# Nanobody design against a bacterial B3/B4 tRNA-binding domain-containing protein

Target sequence: MKFIVTPDIFEKLPDMYVGVVVAKGIDNSKNYPEIDRLLNRYMKYSQQKFDGINVKQNDEIIPYREAFRKIGINPNRYPCSAEALFKRLSKGKNLPHINPLVNLNNAISLKYTVLMGTHSLDGVQDDIIMRLTKSGDNFVPLGKDEVEEPDEGEVVYAVGSDVCIRRWTWRQSEHSKITDQTHDVFFPIDGFVDVNRDAVDKAREDLVGKSKEIFGVETQVGYVDKNHPEFEWE

Starting nanobody, numbered sequentially: ELQLVESGGGLVQAGGSLTVSCAASGFTSSDYVDHWSRQAPGKERELVATISSGGRTYYADTVKGRFTISRDNAKNTLYLQMNSLKPEDTAMYYCARLPYNEPEADYWGQGTQVTVSG

The two are predicted to dock like this:
Amino acid sequence: MKFIVTPDIFEKLPDMYVGVVVAKGIDNSKNYPEIDRLLNRYMKYSQQKFDGINVKQNDEIIPYREAFRKIGINPNRYPCSAEALFKRLSKGKNLPHINPLVNLNNAISLKYTVLMGTHSLDGVQDDIIMRLTKSGDNFVPLGKDEVEEPDEGEVVYAVGSDVCIRRWTWRQSEHSKITDQTHDVFFPIDGFVDVNRDAVDKAREDLVGKSKEIFGVETQVGYVDKNHPEFEWE
Amino acid sequence: ELQLVESGGGLVQAGGSLTVSCAASGFTSSDYVDHWSRQAPGKERELVATISSGGRTYYADTVKGRFTISRDNAKNTLYLQMNSLKPEDTAMYYCARLPYNEPEADYWGQGTQVTVSG
């Protein structure tokens, strides 16, 4: 099974760098107090870091906003998931505790100020492809049961015709959602080679260590960039 | 119209129990986190408990073991069972819903007062 970024994505985003972690055999139905403590710690850290800060003008967030503009998306209308998260924290609000995989992902994203996602691999039988949308693509928004048709030419993560995230990192689908019953997960860590590669690599390393220490699982680790456009795991 | 309406607050003696409830209406997303928060006079609002749409719960250390959050999906109603109440639990209790597809939008109720005497 592969994660693939098509060449036309790199034409729009030549500096894109995606750290990848794949974890299998997770028991997401258990309680993990250490993950709750990590999320609370880095939630507090980020609230303090961004207190009184305009998130849109922050040096760690600007690259994601500029990337959205490069792919034809107004980041004021469609903020990426990381910007939305940090904006909430800058107002002194808390993140919810959802489930261990999502909580760990969010804790590490906050620690390193990078955009990280979670995609369920349970029942997935095909490659994950970052590509432009095409006719016949389908999207079911998170928390909904109604199928939407995405716009033509959007940057998406997809499995076959099933769109997992619209507008690169804007909105996740119901079909890629992590639940308490999820066992297998794909973690993309989205960044940029010349801007925040070090932060992406550190976040990836920390996620690998936490997966082993807390969930007791080994991980498969890699990256994708314009010179290395795919990563394969078993 | 999206609404959250709390009820069931009141005066209770220390060591007593009380259940507050929150009726939700007008919400279309099935993926969200509900929570209870509280605010005592002169203090900041504090998270008390959360429950995800899938039923996973989280509790603040100050209430863990004494309070239970639950939800009746058929009635679209959130509950907080508060046992072994202490004077320090005196606060305005608010329910809130955060839909995952609108991560910057919190929907809040108007609150219900809980007063613990003794």

All structures and effects on binding described here are computed rather than measured.

## 1. Positions 29, 58 and 106

The binder takes aspartate in place of Ser29 and arginine in place of both Tyr58 and Asp106. Ser29 grazes target Leu142 and Gly143. Tyr58 rests against target Asp36 and His97 and hydrogen-bonds to Asn40, while Asp106 forms salt bridges with target Arg88 and Lys93.

Predicted affinity falls sharply, and the starting sequence remains the working design. No reliable pose emerges, but Arg106 would plausibly repel the basic residues that aspartate attracts.

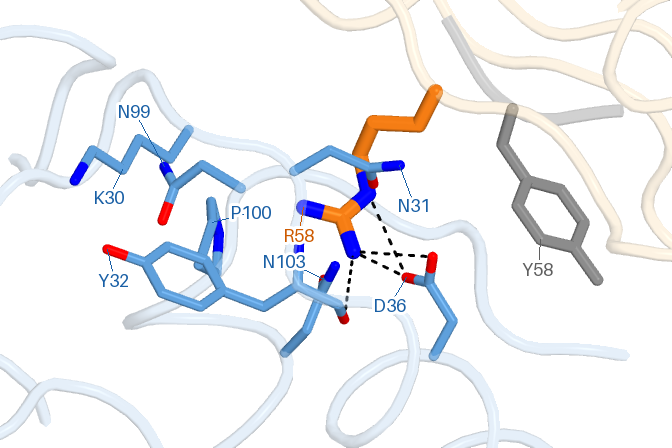
Arginine (orange) in place of Tyr58 (gray), with target residues including Asn31, Asp36 and Asn99 (blue). Only one of the repeated predictions is pictured each time, with dashes for its possible hydrogen bonds; only those that persist from model to model count as bonds in the text.

## 2. Positions 58 and 98

This design has proline in place of Tyr58 and valine in place of Leu98, which lies against target Pro96.

The pair is expected to reduce affinity greatly. The binder's placement is uncertain, though proline cannot supply tyrosine's hydrogen bond, and valine may fall short of Pro96.

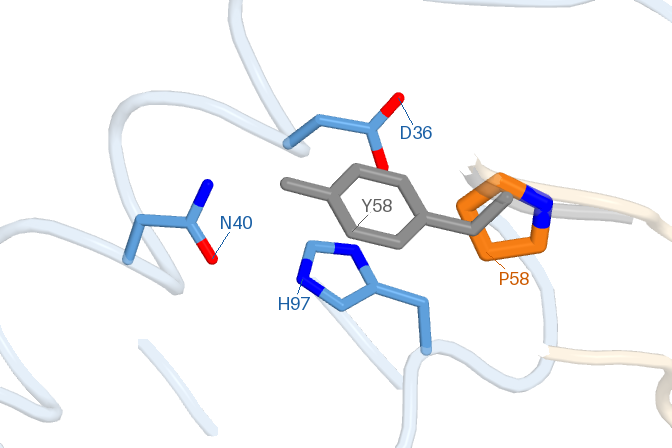
Proline in place of Tyr58, overlaid on the working design's pose beside target Asp36, Asn40 and His97.

## 3. Positions 28, 104 and 106

The mutations are glutamine in place of Thr28, tryptophan in place of Glu104 and tyrosine in place of Asp106. Thr28 brushes target Gly143 and Lys144, Glu104 contacts target Ala84, and Asp106 pairs with target Arg88 and Lys93.

Predicted affinity is much lower, with no dependable pose. Removing acidic side chains beside a basic patch is a possible cause.

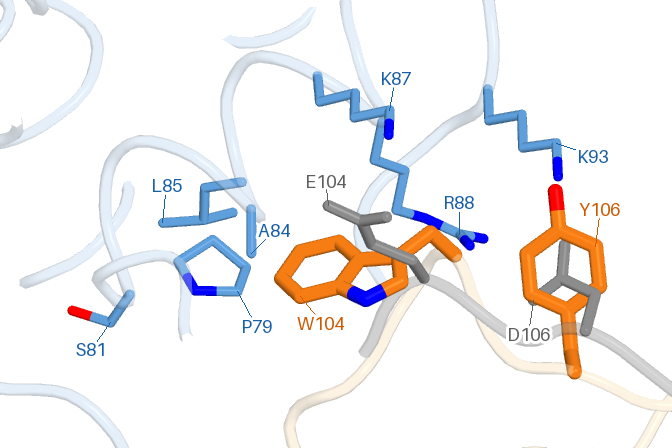
Tryptophan and tyrosine in place of Glu104 and Asp106, overlaid on the working design's pose near target Ala84, Arg88 and Lys93.

## 4. Positions 100 and 102

Phenylalanine goes in place of Tyr100, which touches target Ile98 and Leu142, and aspartate in place of Glu102, which just reaches target Arg171.

Predicted affinity falls. The new contacts are unresolved, so the missing hydroxyl, the shorter acid or both could be responsible.

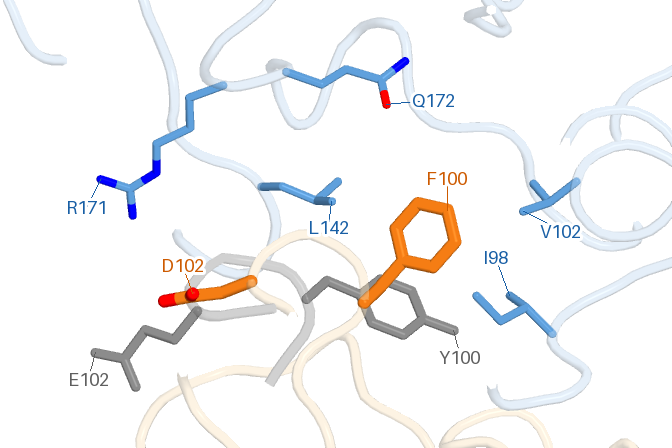
Phenylalanine and aspartate in place of Tyr100 and Glu102, near target Ile98, Leu142 and Arg171.

## 5. Positions 29 and 58

Here threonine stands in place of the peripheral Ser29, and tryptophan in place of Tyr58, the hydrogen-bond partner of target Asn40.

These mutations are expected to reduce affinity. No trustworthy pose results; tryptophan is still aromatic, but may fit poorly where tyrosine's smaller ring and hydroxyl sit.

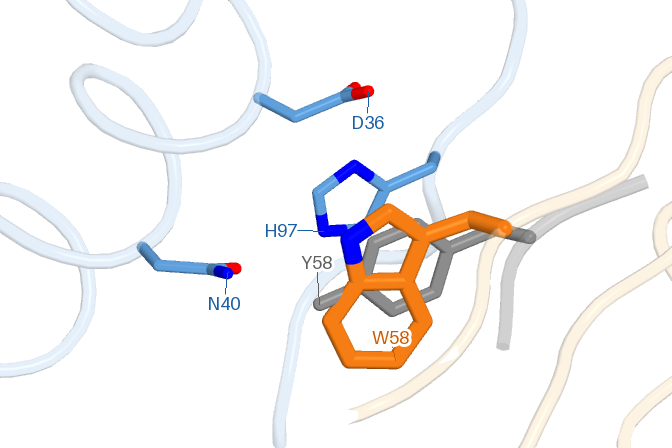
Tryptophan in place of Tyr58, with target Asp36, Asn40 and His97.

## 6. Positions 28 and 100

The design carries glutamate in place of Thr28, at the interface's edge, and tryptophan in place of Tyr100, which leans on target Ile98 and Leu142.

Predicted affinity is about level, so the starting sequence is retained. Glu28 finds no lasting partner, and Trp100 keeps Ile98 but not Leu142. Binder Asp31 loses both its contact with target Gly143 and its unfavorable proximity to Glu174, so losses and gains may cancel.

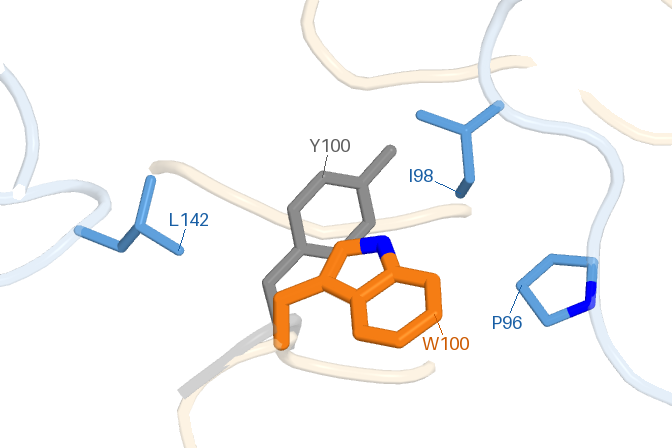
Tryptophan in place of Tyr100, with target Pro96, Ile98 and Leu142.

## 7. Positions 56 and 58

Glutamate is put in place of Arg56, and phenylalanine in place of Tyr58. Arg56 engages the target extensively: it hydrogen-bonds to Asn31 and the backbone of Asn28 and Lys30, lies along Asn99 and Pro100, and forms a salt bridge with Asp180.

Predicted affinity falls steeply, and the binder cannot be placed reliably. Glutamate probably repels Asp180, while phenylalanine lacks the hydroxyl to bond with target Asn40.

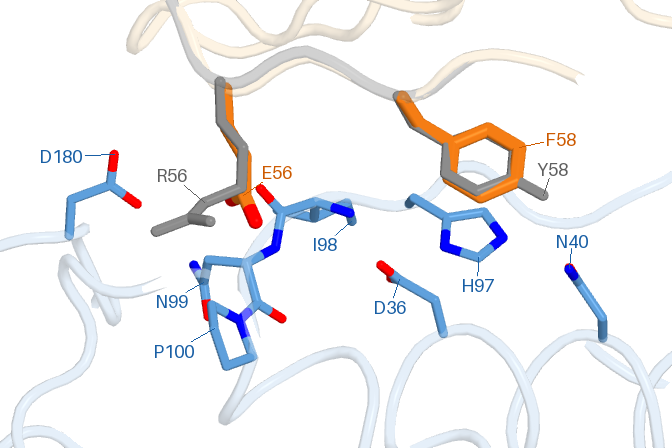
Glutamate and phenylalanine in place of Arg56 and Tyr58, overlaid on the working design's pose near target Asn40, His97 and Asp180.

## 8. Positions 98 and 103

CDR3 receives methionine in place of Leu98, next to target Pro96, and tyrosine in place of Pro103, which only skims target Ala84, Arg88 and Arg171.

Predicted affinity rises, and this becomes the working design. Met98 keeps Pro96 and adds Arg88. Tyr103 settles against target Ala84 and Leu85, and its backbone hydrogen-bonds to Arg88. The added packing appears to outweigh binder Glu104 leaving Ala84 and binder Asp106 losing its bridge to target Lys93.

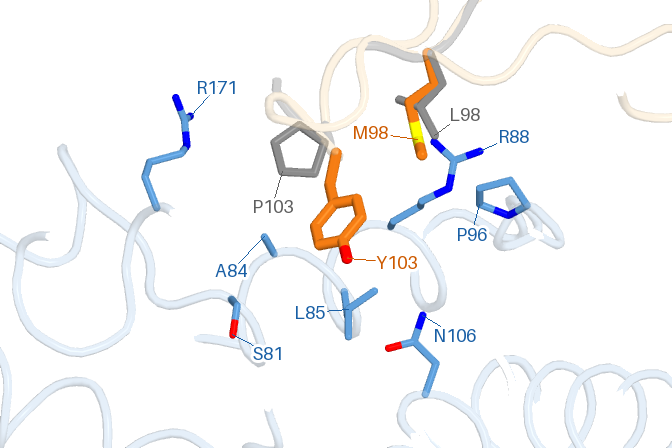
Tyrosine and methionine in place of Pro103 and Leu98, with target Ala84, Leu85, Arg88 and Pro96.

## 9. Positions 31, 54 and 99

The binder takes asparagine in place of Asp31, serine in place of Gly54 and isoleucine in place of Pro99. Only Asp31 steadily engages the target, touching Leu142, hydrogen-bonding to the Gly143 backbone and pairing with Lys177, close to the like-charged Glu174.

The combination is expected to enhance affinity and is carried forward. Binder Asn31 keeps just the Leu142 contact, Ser54 hydrogen-bonds to target Asp180, and Ile99 has no stable partner. Binder Tyr100 leaves Leu142. The new hydrogen bond and relief of repulsion may both contribute.

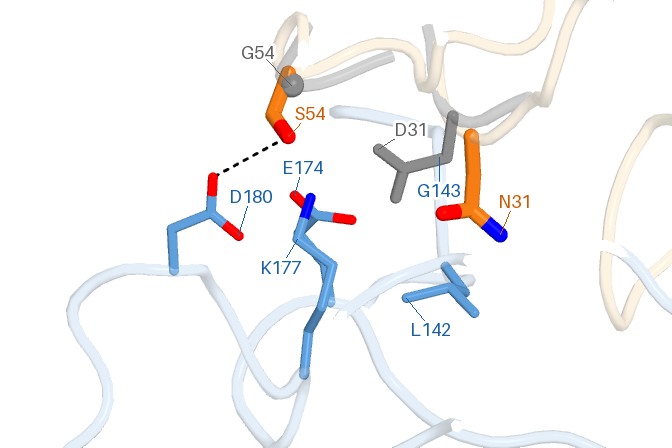
Asparagine and serine in place of Asp31 and Gly54, with target Leu142, Glu174, Lys177 and Asp180.

## 10. Positions 28 and 31

Glutamine goes in place of Thr28, now hydrogen-bonded to target Lys144, and tryptophan in place of binder Asn31, beside target Leu142.

Predicted affinity hardly moves, and neither mutation is kept. Trp31 spreads over target Ile98, Leu142 and Lys177, and binder Tyr103 gains packing against target Arg88. Gln28 loses the hydrogen bond, perhaps offsetting those gains.

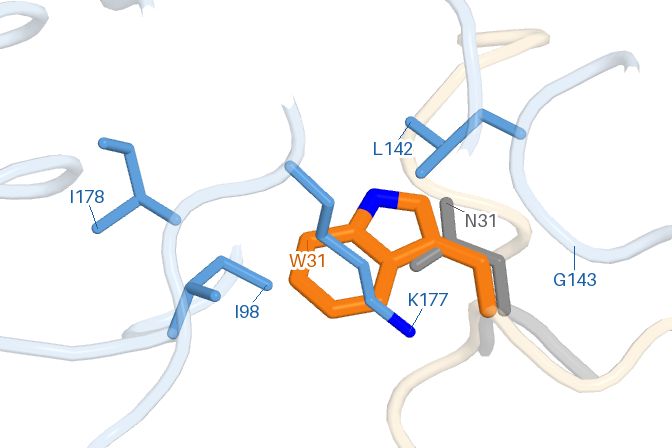
Tryptophan in place of binder Asn31, with target Ile98, Leu142 and Lys177.

## 11. Positions 98 and 104

This design has arginine in place of Met98, which contacts target Arg88 and Pro96, and aspartate in place of Glu104, now only grazing target Arg88 and Lys93.

Predicted affinity is far lower, and no convincing pose is found. A positive charge beside Arg88 is a plausible cause, although this design alone cannot separate the mutations.

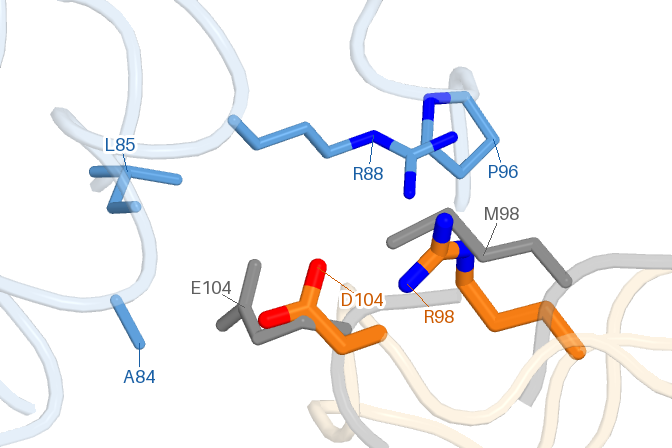
Arginine and aspartate in place of Met98 and Glu104, with target Ala84, Arg88 and Pro96.

## 12. Positions 33 and 100

The mutations are methionine in place of Val33, which touches target Pro96, and phenylalanine in place of Tyr100, which touches target Ile98.

Predicted affinity falls substantially. Both new side chains contact Pro96 and Ile98, and the backbone of binder Asn101 gains a hydrogen bond to target Arg171, so the contacts do not explain the loss. Design 4 also contains Phe100, which casts suspicion on it without isolating it.

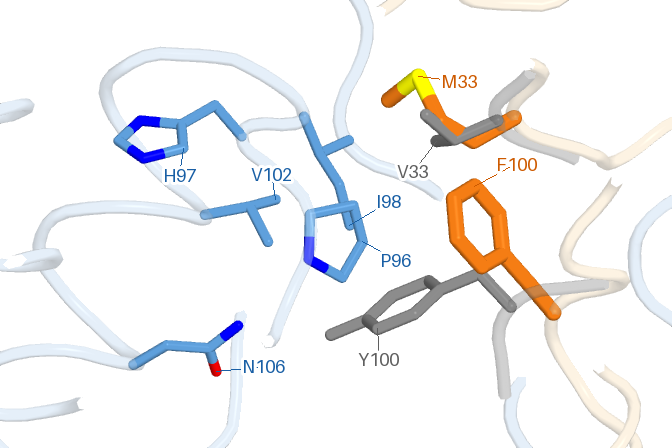
Phenylalanine and methionine in place of Tyr100 and Val33, with target Pro96, Ile98 and Val102.

## 13. Positions 57 and 104

Isoleucine stands in place of Thr57, which has no persistent target contact, and aspartate in place of Glu104, at the fringe of target Arg88 and Lys93.

Predicted affinity is much higher, and both mutations join the working design. Asp104 meets target Ala84 and forms a salt bridge with Arg171, while Ile57 stays unengaged. Binder Ser29, Val33 and His35 gain contacts as binder Thr28, Asn31 and Asn101 lose some. The shorter acid may seat the loop better, though Ile57 could act indirectly. The result also points to Arg98 as the likelier liability in design 11.

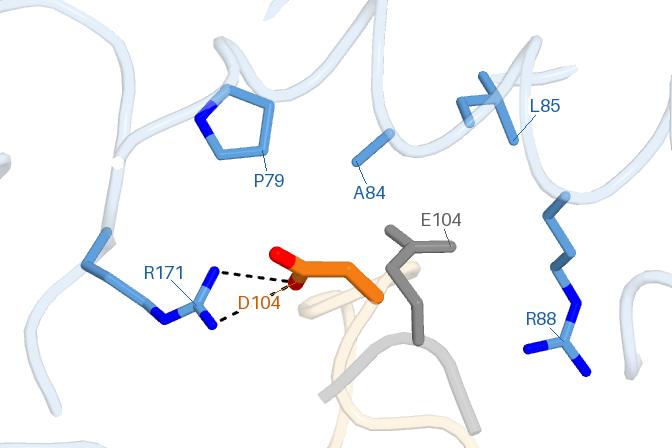
Aspartate in place of Glu104, with target Ala84, Arg88 and Arg171.

## 14. Positions 104 and 106

Phenylalanine goes in place of Asp104, the partner of target Ala84 and Arg171, and glutamate in place of Asp106, which again bridges target Arg88 and Lys93.

Together they are expected to reduce affinity greatly. The pose shifts: Phe104 contacts target Ala84, Leu85, Arg88, Leu95 and Pro96, Glu106 pairs only with Arg88, and the recent gains at binder Ser29, Val33 and His35 disappear. Extra nonpolar contact apparently cannot repay the lost salt bridges and altered seating.

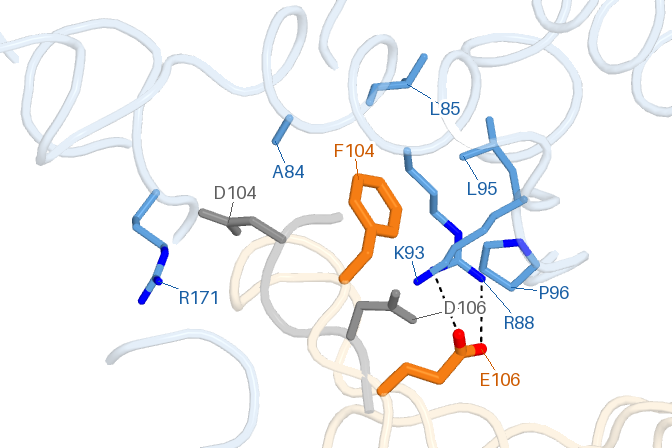
Phenylalanine and glutamate in place of Asp104 and Asp106, with target Arg88, Lys93, Pro96 and Arg171.

## What the predictions favor

Design 13 is the best overall, with far higher predicted affinity than the start. It carries Asn31, Ser54, Ile57, Met98, Ile99, Tyr103 and Asp104.

Final sequence: ELQLVESGGGLVQAGGSLTVSCAASGFTSSNYVDHWSRQAPGKERELVATISSSGRIYYADTVKGRFTISRDNAKNTLYLQMNSLKPEDTAMYYCARMIYNEYDADYWGQGTQVTVSG

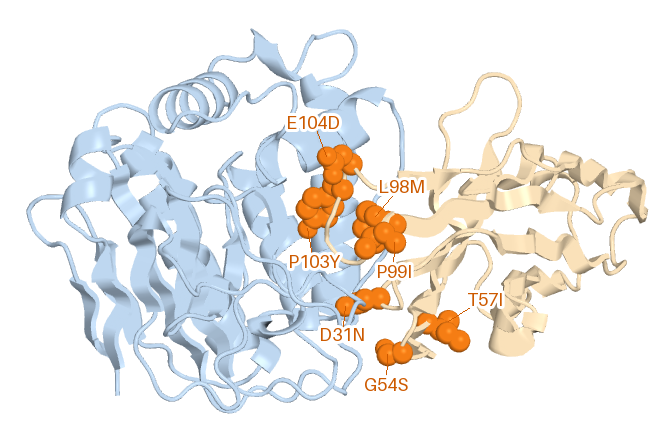
The final complex, with the target pale blue, the binder pale orange and mutated side chains as orange spheres.

Because mutations come in groups, preferences at single positions are inferences. The predictions favor short acids at binder positions 104 and 106, facing target Arg171, Arg88 and Lys93. They also favor nonpolar cover for target Leu95, Pro96 and Ile98, supplied by binder Val33 and the flexible Met98.

Near target Asp180, the favored pattern is arginine at binder position 56 and a small hydrogen-bond donor at 54. Binder Ser29 and Ser30 hold the target backbone at Leu142 and Gly143. Tyrosines at binder positions 58, 100 and 103 combine packing with hydrogen bonds to target Asn40, the Ile178 backbone and Asn106, respectively.

The predictions argue against reversing the charge at binder positions 56 or 106, replacing Tyr58, and placing valine or arginine at 98, phenylalanine at 100 or a bulky aromatic at 104.